The starting design is a 78-residue minibinder that lays its strands against a mostly strand-built surface of bL17, a protein of the bacterial large ribosomal subunit.

Target sequence: MYHYKLGRRKDHREAMLRNLVTSLLKEGKIITTEARGKSAKAVAEKLITLAKNDTLHNRRQALAYLYEENVVRKLFKEIGPKYADRPGGYTRIVKIGPRRGDGAMMVLVELL

Starting binder sequence: EELLTKEEIKELMATEEFKKALKEAIEKLKNGEPPDVAVIPIKFEDREVYAIVEPDGDKIVIRFFQNGQLLYEETLEQ

This is the structural model for those sequences.
């Protein structure tokens, strides 16, 4: 029984991560828990590196992950070129403080 | 970086800019948007401060953080 819940939670976490990454690229910043923020940062930076080379193949890969086509366009037209001369480190994580409920550390993740 | 004083926090809370941001944060909490908190980033004289706004039953709790340290907490009646 609990094993099935873990599987469904894993699928939910993947969908949550895709939403967070889409939002980060769309808005330039997100606020979330530290664990989710670190995951979102890692994926977003891979996508930004991908976007430095604007090819049909690379756009298709981004479209398969990101939920919004306009965010993919922004990624390739604006974000990728912005970081063309930087080998990595396109985002930062800022610790904010623990939320009251479970004490999870809240962070800000933002594009540099 | 020097931490904001309680007086400085009360000063920023009195601004119309913060009052507007707080109203918007409370609306987001009513709509149940994840995470179950709202955060107001504030830049006060080049110091970065964050207000975490959370529901506590029928009340709203605001906690102010700078460099990960809790500076001030206030509970608001709805």
């Amino acid at each position: 029984m609990y094993h099935y819940k873990l599987g469904r939670r894993k699928d939910h976490r993947e969908a949550m991560l895709r939403n967070l990454v889409t939002s980060l690229l769309k808005e330039g910043k997100i606020i979330t828990t530290e664990a989710r923020g670190k995951s979102a940062k890692a994926v977003a930076e891979k996508l930004i590196t991908l976007a430095k080379n604007d090819t049909l193949h690379n756009r298709r890969q981004a479209l398969a992950y990101l939920y919004e086509e306009n965010v993919v366009r922004k990624l390739f037209k604006e974000i990728g070129p912005k970081y063309a001369d930087r080998p990595g480190g396109y985002t930062r994580i800022v610790k904010i403080g623990p939320r009251r409920g479970d004490g999870a550390m809240m962070v800000l993740v933002e594009l540099l | 970086e020097e931490l904001l004083t309680k007086e400085e926090i009360k000063e920023l809370m009195a601004t119309e800019e913060f009052k507007k941001a707080l109203k918007e944060a409370i609306e987001k909490l009513k709509n149940g948007e994840p995470p179950d908190v709202a955060v107001i980033p504030i830049k006060f004289e080049d110091r970065e401060v964050y207000a975490i706004v959370e529901p506590d039953g029928d009340k709203i709790v605001i906690r102010f953080f700078q460099n990960g340290q809790l500076l001030y907490e206030e509970t608001l009646e709805q």

Binder residues V39, Y50, I52 and F65 cover a largely nonpolar patch formed by target I31, V94, I96, G97 and P98. Binder E54, D56, V61, R63 and E73 gather around target R100, while binder E48 pairs with target R92. All structures here are computed, and every effect rests on a model's assessment of the predicted interface rather than on measurement. Each step mutates the parent, meaning the best binder so far.

Step 1. In which direction does P34->A/P41->I/Y50->F shift affinity for the target?

Prediction: Upward; affinity likely rises, and this variant becomes the parent. P41 has no steady contact, whereas I41 reaches target K29, I31 and L108. F50 keeps the tyrosine's contacts with target V94 and I96 and adds L108. A34 stays off the interface, and binder D36 gains a salt bridge to target R99, though binder E48 now lies near the like-charged target E110. Broader nonpolar coverage plausibly explains the gain, but no mutation is isolated.

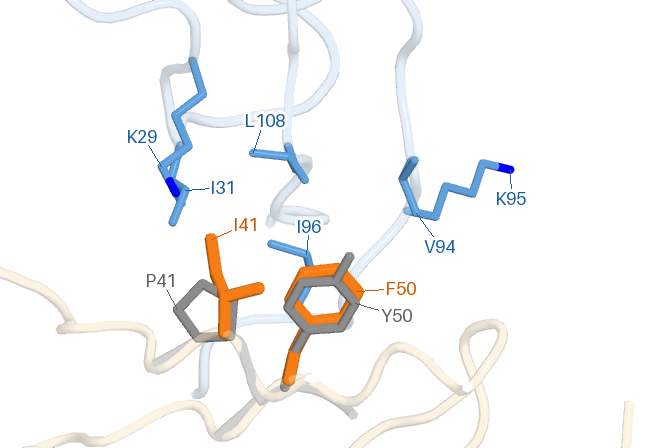
Y50->F and P41->I near target K29, I31, V94, I96 and L108, with old side chains gray, new ones orange and target residues blue. Dashes in these pictures mark polar contacts in a single prediction; the text goes by what most predictions agree on, which may be fewer bonds.

Step 2. Does the E48->V/E54->P/D56->K variant bind less well than the parent?

Prediction: Yes, far less well. V48 and K56 give up salt bridges to target R92 and R100, respectively. P54 loses the hydrogen bond to the R100 backbone, and binder I52 comes away from target I96 and G97. Binder G68 gains a backbone hydrogen bond to target K95, apparently too little compensation. Proline may also distort the strand.

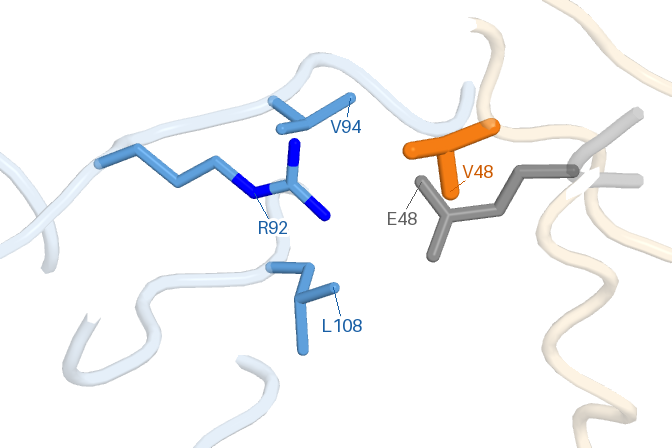
E48->V beside target R92, V94 and L108.

Step 3. Does V39->A/R63->F weaken or strengthen association with the target?

Prediction: It weakens it greatly. In the parent, V39 rests on target I31, and R63 hydrogen-bonds to the backbone of target P98. Alanine offers less surface, and a phenylalanine side chain cannot make that bond. The variant cannot be placed reliably, so either explanation is tentative.

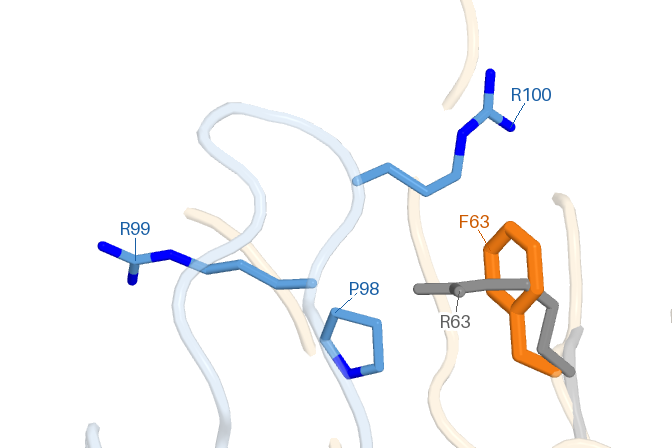
R63->F overlaid on the parent's pose, near target P98, R99 and R100.

Step 4. How would you characterise the effect of I41->E/I52->M/D56->E on binding?

Prediction: Strongly unfavourable. E41 trades packing against target K29, I31 and L108 for a salt bridge to K29 and a place near the negative E110. M52 extends its contacts to target R99 and M106, and E56 keeps the bridge to target R100. Putting a charge on a nonpolar patch seems the likeliest cost.

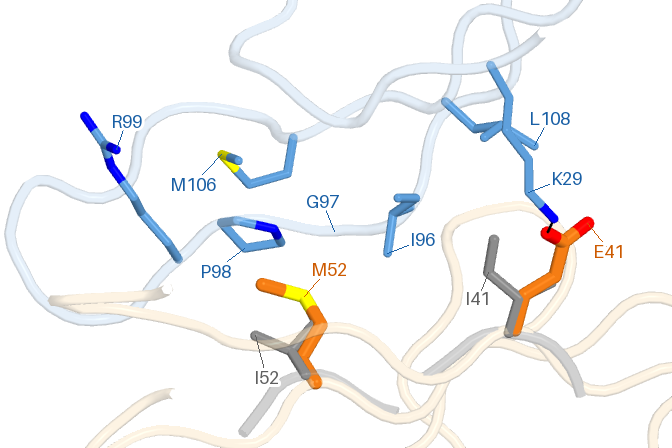
I52->M and I41->E with target K29, I96, R99, M106 and L108.

Step 5. Does F65->Y/G68->R make this a weaker binder?

Prediction: Yes, much weaker. The parent's F65 lies over target I96, G97 and P98, while G68 grazes target K95 and I96. Arginine might repel K95 or strain the binder's loop, and the added hydroxyl might fit poorly, but the variant's placement is too uncertain to tell.

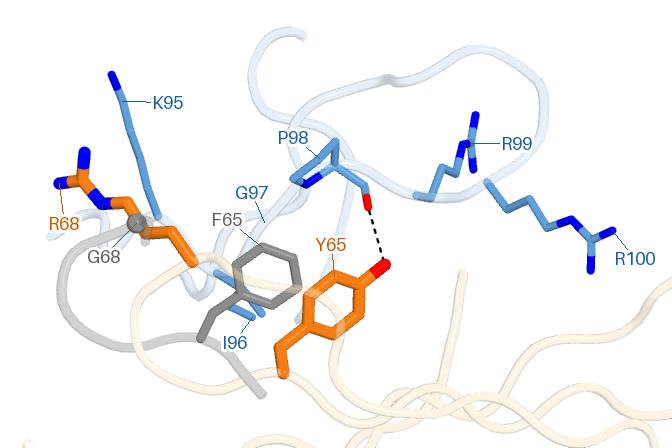
F65->Y and G68->R along target K95 through R100.

Step 6. Which way does A21->K/I52->M move affinity?

Prediction: Upward; affinity likely rises, and both mutations are carried forward. Position 21, on a binder helix, has no steady target contact before or after. M52 retains the isoleucine's contacts with target I96 and G97 and also reaches R99 and M106. Its longer, flexible side chain probably supplies the gain, which suggests it is not the problem in step 4.

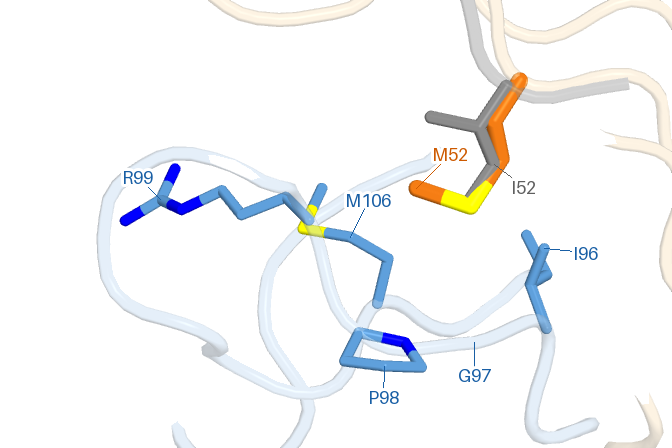
I52->M beside target I96, G97, R99 and M106.

Step 7. Does the K43->I/F65->W variant bind less well than the parent?

Prediction: No, about as well, and the parent stays. Removing K43 loses both a salt bridge to target E110 and a like-charge approach to target R92, which may cancel. W65 covers the same target residues as phenylalanine, I96 through P98, with no evident benefit from the larger ring.

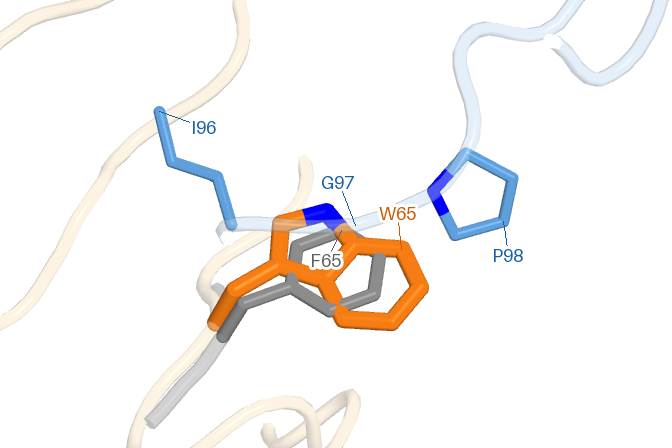
F65->W with target I96, G97 and P98.

Step 8. Does D36->T/F50->Y/F65->M weaken or strengthen the association?

Prediction: It does neither appreciably, and is not kept. T36 replaces the salt bridge to target R99 with a hydrogen bond, and Y50 preserves packing against target V94, I96 and L108. M65 retains only target I96, and binder E73 loses its bridge to target R100. Together, these changes appear tolerable.

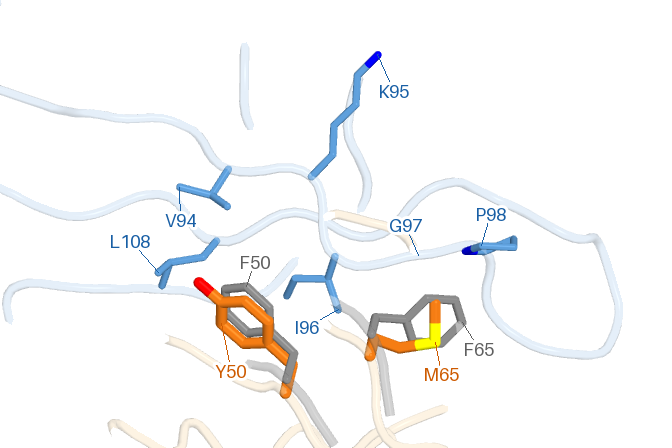
F50->Y and F65->M near target V94, I96, P98 and L108.

Step 9. What effect does D36->N/I41->T/E54->K have on binding?

Prediction: Unfavourable; binding suffers badly. No dependable arrangement emerges, leaving the parent's contacts as the only guide. N36 removes the charge paired with target R99, T41 offers less nonpolar surface to target I31 and L108, and K54 would bring a positive charge to target R100. Any of these could contribute.

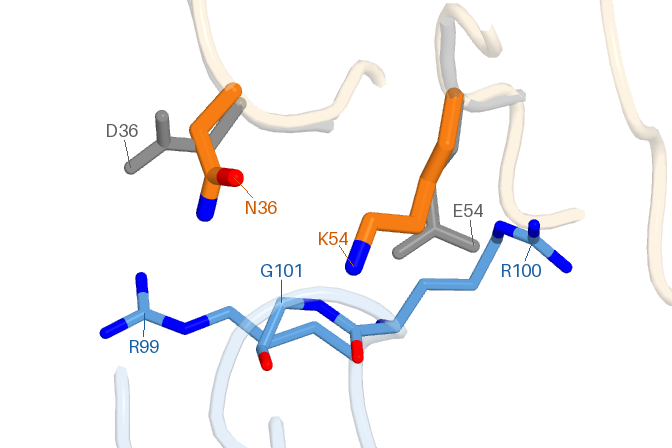
D36->N and E54->K superimposed on the parent's pose, by target R99, R100 and G101.

Step 10. Is the binder weaker with K43->D/F50->L/E54->D?

Prediction: Yes, far weaker. Its position on the target is unresolved. D43 would face target E110 with a like charge, and L50 removes the ring covering target V94, I96 and L108. D54 keeps its charge but may be too short to reach the backbone of target R100.

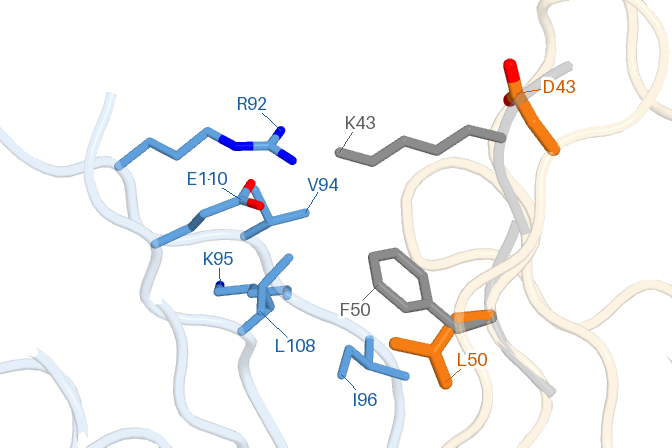
F50->L and K43->D laid onto the parent's pose, near target R92, V94, L108 and E110.

Step 11. In which direction does F50->I/E54->A/R63->S shift affinity?

Prediction: Downward; affinity likely drops steeply. The mutations remove an aromatic ring and the side chains that hydrogen-bond to the target backbone at R100 and P98. Those losses could explain the drop, although the modelled complex is too uncertain to show new contacts.

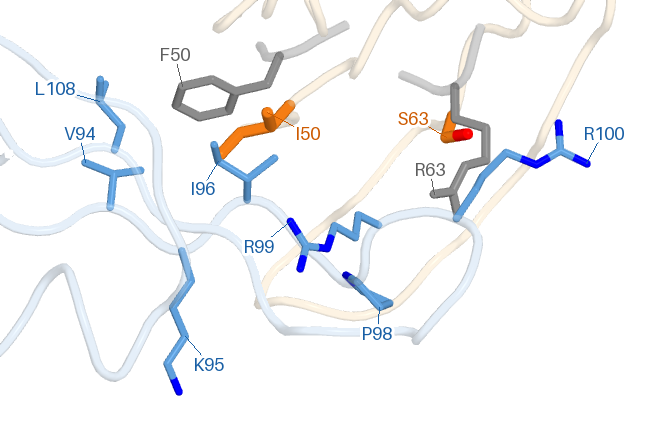
F50->I and R63->S with target V94, I96, P98, R100 and L108.

Step 12. Does the D56->E/R63->K/F65->M variant bind less well than the parent?

Prediction: No, roughly as well, so the parent is retained. E56 still bridges to target R100, and K63 still hydrogen-bonds to the backbone of target P98. M65 only brushes target I96 and G97. The conservative swaps seem to preserve what matters, and tolerance of E56 points further toward E41 as the liability in step 4.

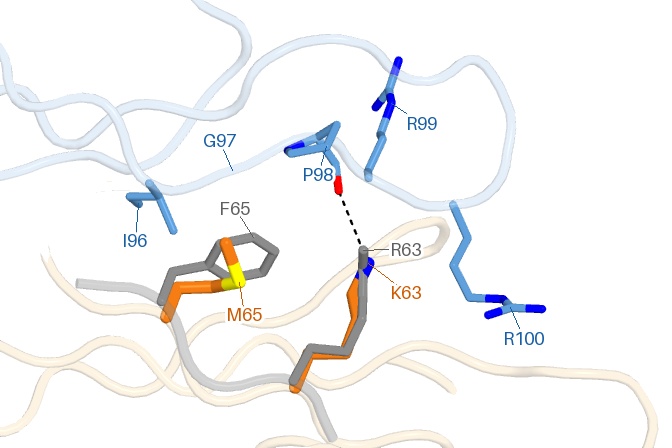
R63->K and F65->M along target I96 through R100.

Step 13. Does V39->D/K43->F/F65->M loosen or tighten the association?

Prediction: It loosens it greatly. The variant has no trustworthy placement. M65 and the loss of K43 are each tolerated in earlier steps, so suspicion falls on D39, which would press a charge against the nonpolar target I31. A bulky F43 could also interfere.

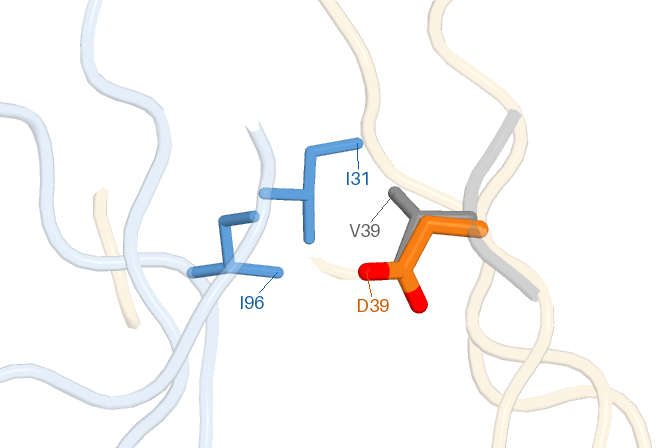
V39->D overlaid on the parent's pose, beside target I31 and I96.

Step 14. How does E48->Q/E54->R affect binding?

Prediction: Very unfavourably. Q48 loses the salt bridge to target R92 and makes only glancing contacts. R54 still lies against target R100, but loses the backbone hydrogen bond and sets positive charges side by side. That reversal is a plausible cause, consistent with step 9.

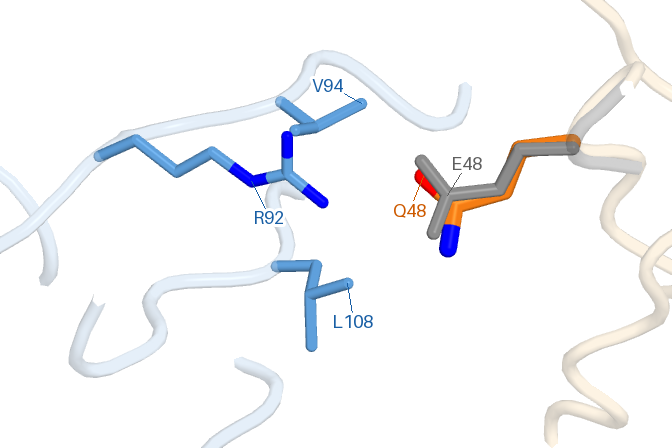
E48->Q near target R92, V94 and L108.

Step 15. Does V39->E/F50->Y/F65->Y make this a weaker binder?

Prediction: Yes, by a wide margin. New contacts cannot be assigned with confidence. Y50 is tolerated in step 8, whereas E39 again aims an acid at target I31. Y65 also appears in step 5, so its hydroxyl, near target I96 through P98, may share the blame.

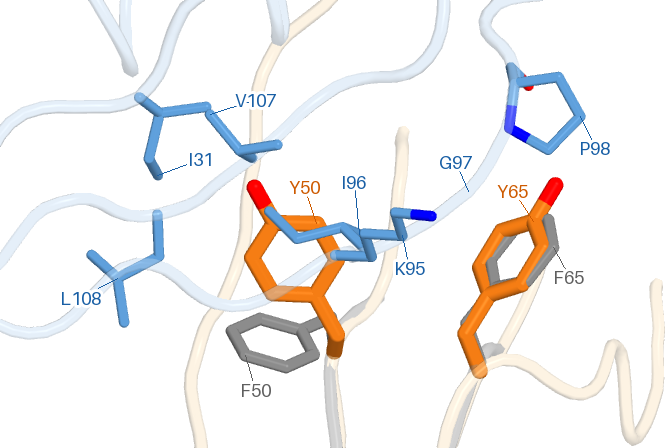
F50->Y and F65->Y superimposed on the parent's pose, with target I31, I96, P98 and L108.

Step 16. Which way does D46->G/E54->T move affinity?

Prediction: Downward; affinity likely drops. Loop position 46 has no steady target contact in either form. T54 still touches target R100 but lacks the hydrogen bond to its backbone, and binder D36 loses its bridge to target R99. Glutamate's reach and charge probably matter more than contact alone.

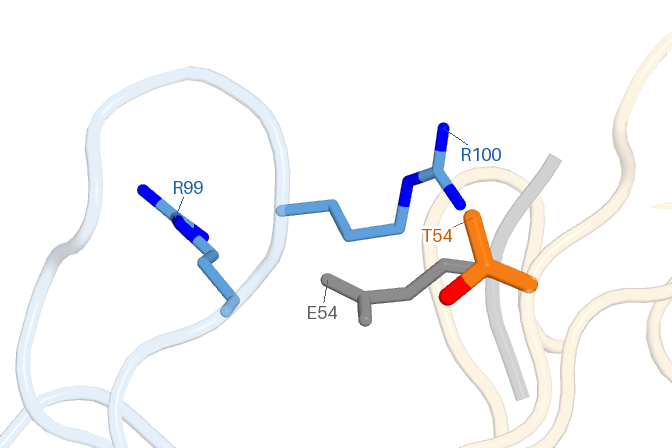
E54->T beside target R99 and R100.

Step 17. Does the V39->A/D56->N/F65->D variant bind less well than the parent?

Prediction: Yes, much less well. A39 shrinks the side chain facing target I31, N56 removes a charge paired with target R100, and D65 puts an acid where a ring covers target I96 through P98. Each could hurt, but no reliable complex is available to check.

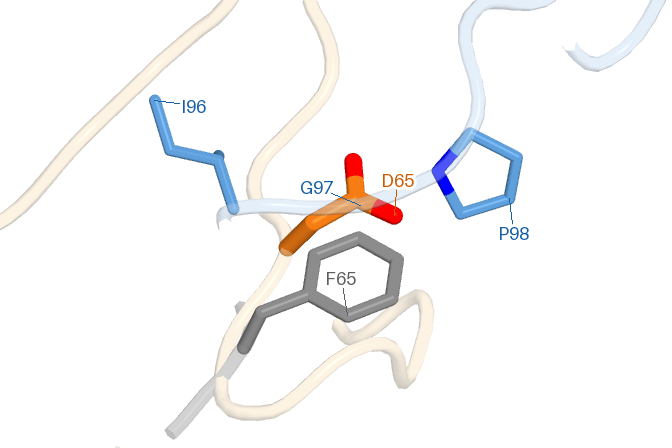
F65->D with target I96, G97 and P98.

Step 18. Does D46->G/E48->R/E73->R weaken or strengthen the association?

Prediction: It strengthens it, and the mutations are kept. E48 pairs with target R92 while lying near target E110; R48 reverses this, bridging to E110 while lying near R92. R73 exchanges a salt bridge to target R100 for a like-charge approach, and G46 stays off the interface. Binder D56 gains packing against R100, and binder K43 no longer sits close to R92. These mixed changes do not clearly explain the gain.

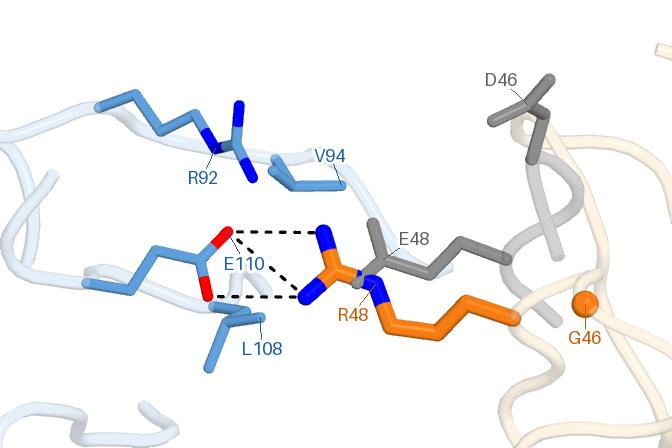
E48->R and D46->G with target R92, V94, L108 and E110.

The best design overall combines steps 1, 6 and 18, giving A21->K/P34->A/P41->I/D46->G/E48->R/Y50->F/I52->M/E73->R. It is predicted to bind far better than the start, with a confidently modelled interface.

Final binder sequence: EELLTKEEIKELMATEEFKKKLKEAIEKLKNGEAPDVAVIIIKFEGRRVFAMVEPDGDKIVIRFFQNGQLLYRETLEQ

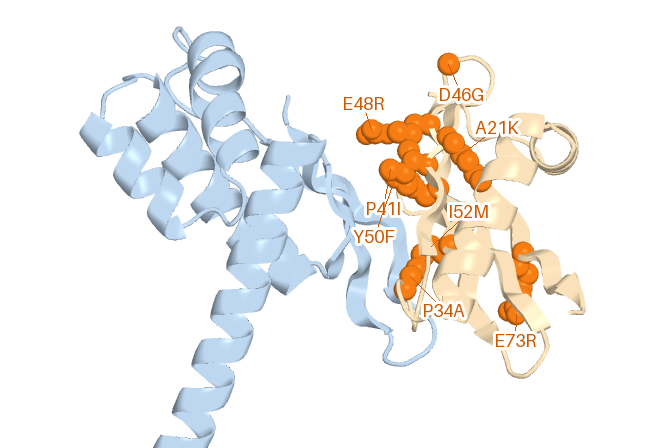
The final complex, with the target pale blue, the binder pale orange and side chains that differ from the start as orange spheres.

The predictions favour broad nonpolar coverage of the target's strands, although mutations come in groups and individual roles remain inferences. That means binder V39 and I41 against target I31, an aromatic ring at 50 over target V94, I96 and L108, and methionine at 52 reaching target R99 and M106. Binder position 65 accepts phenylalanine, tryptophan or methionine.

They also favour specific polar partners for target P98 through R100: glutamate at binder position 54 for the R100 backbone, either acid at 56 for its charge, arginine or lysine at 63 for the P98 backbone, and aspartate or threonine at 36 for R99. Charge at binder positions 43, 48 and 73 appears more negotiable. The changes to avoid are those that accompany predicted losses: acids or alanine at 39, polar residues at 41, aliphatic residues at 50, tyrosine or aspartate at 65 and, most consistently, replacement of E54.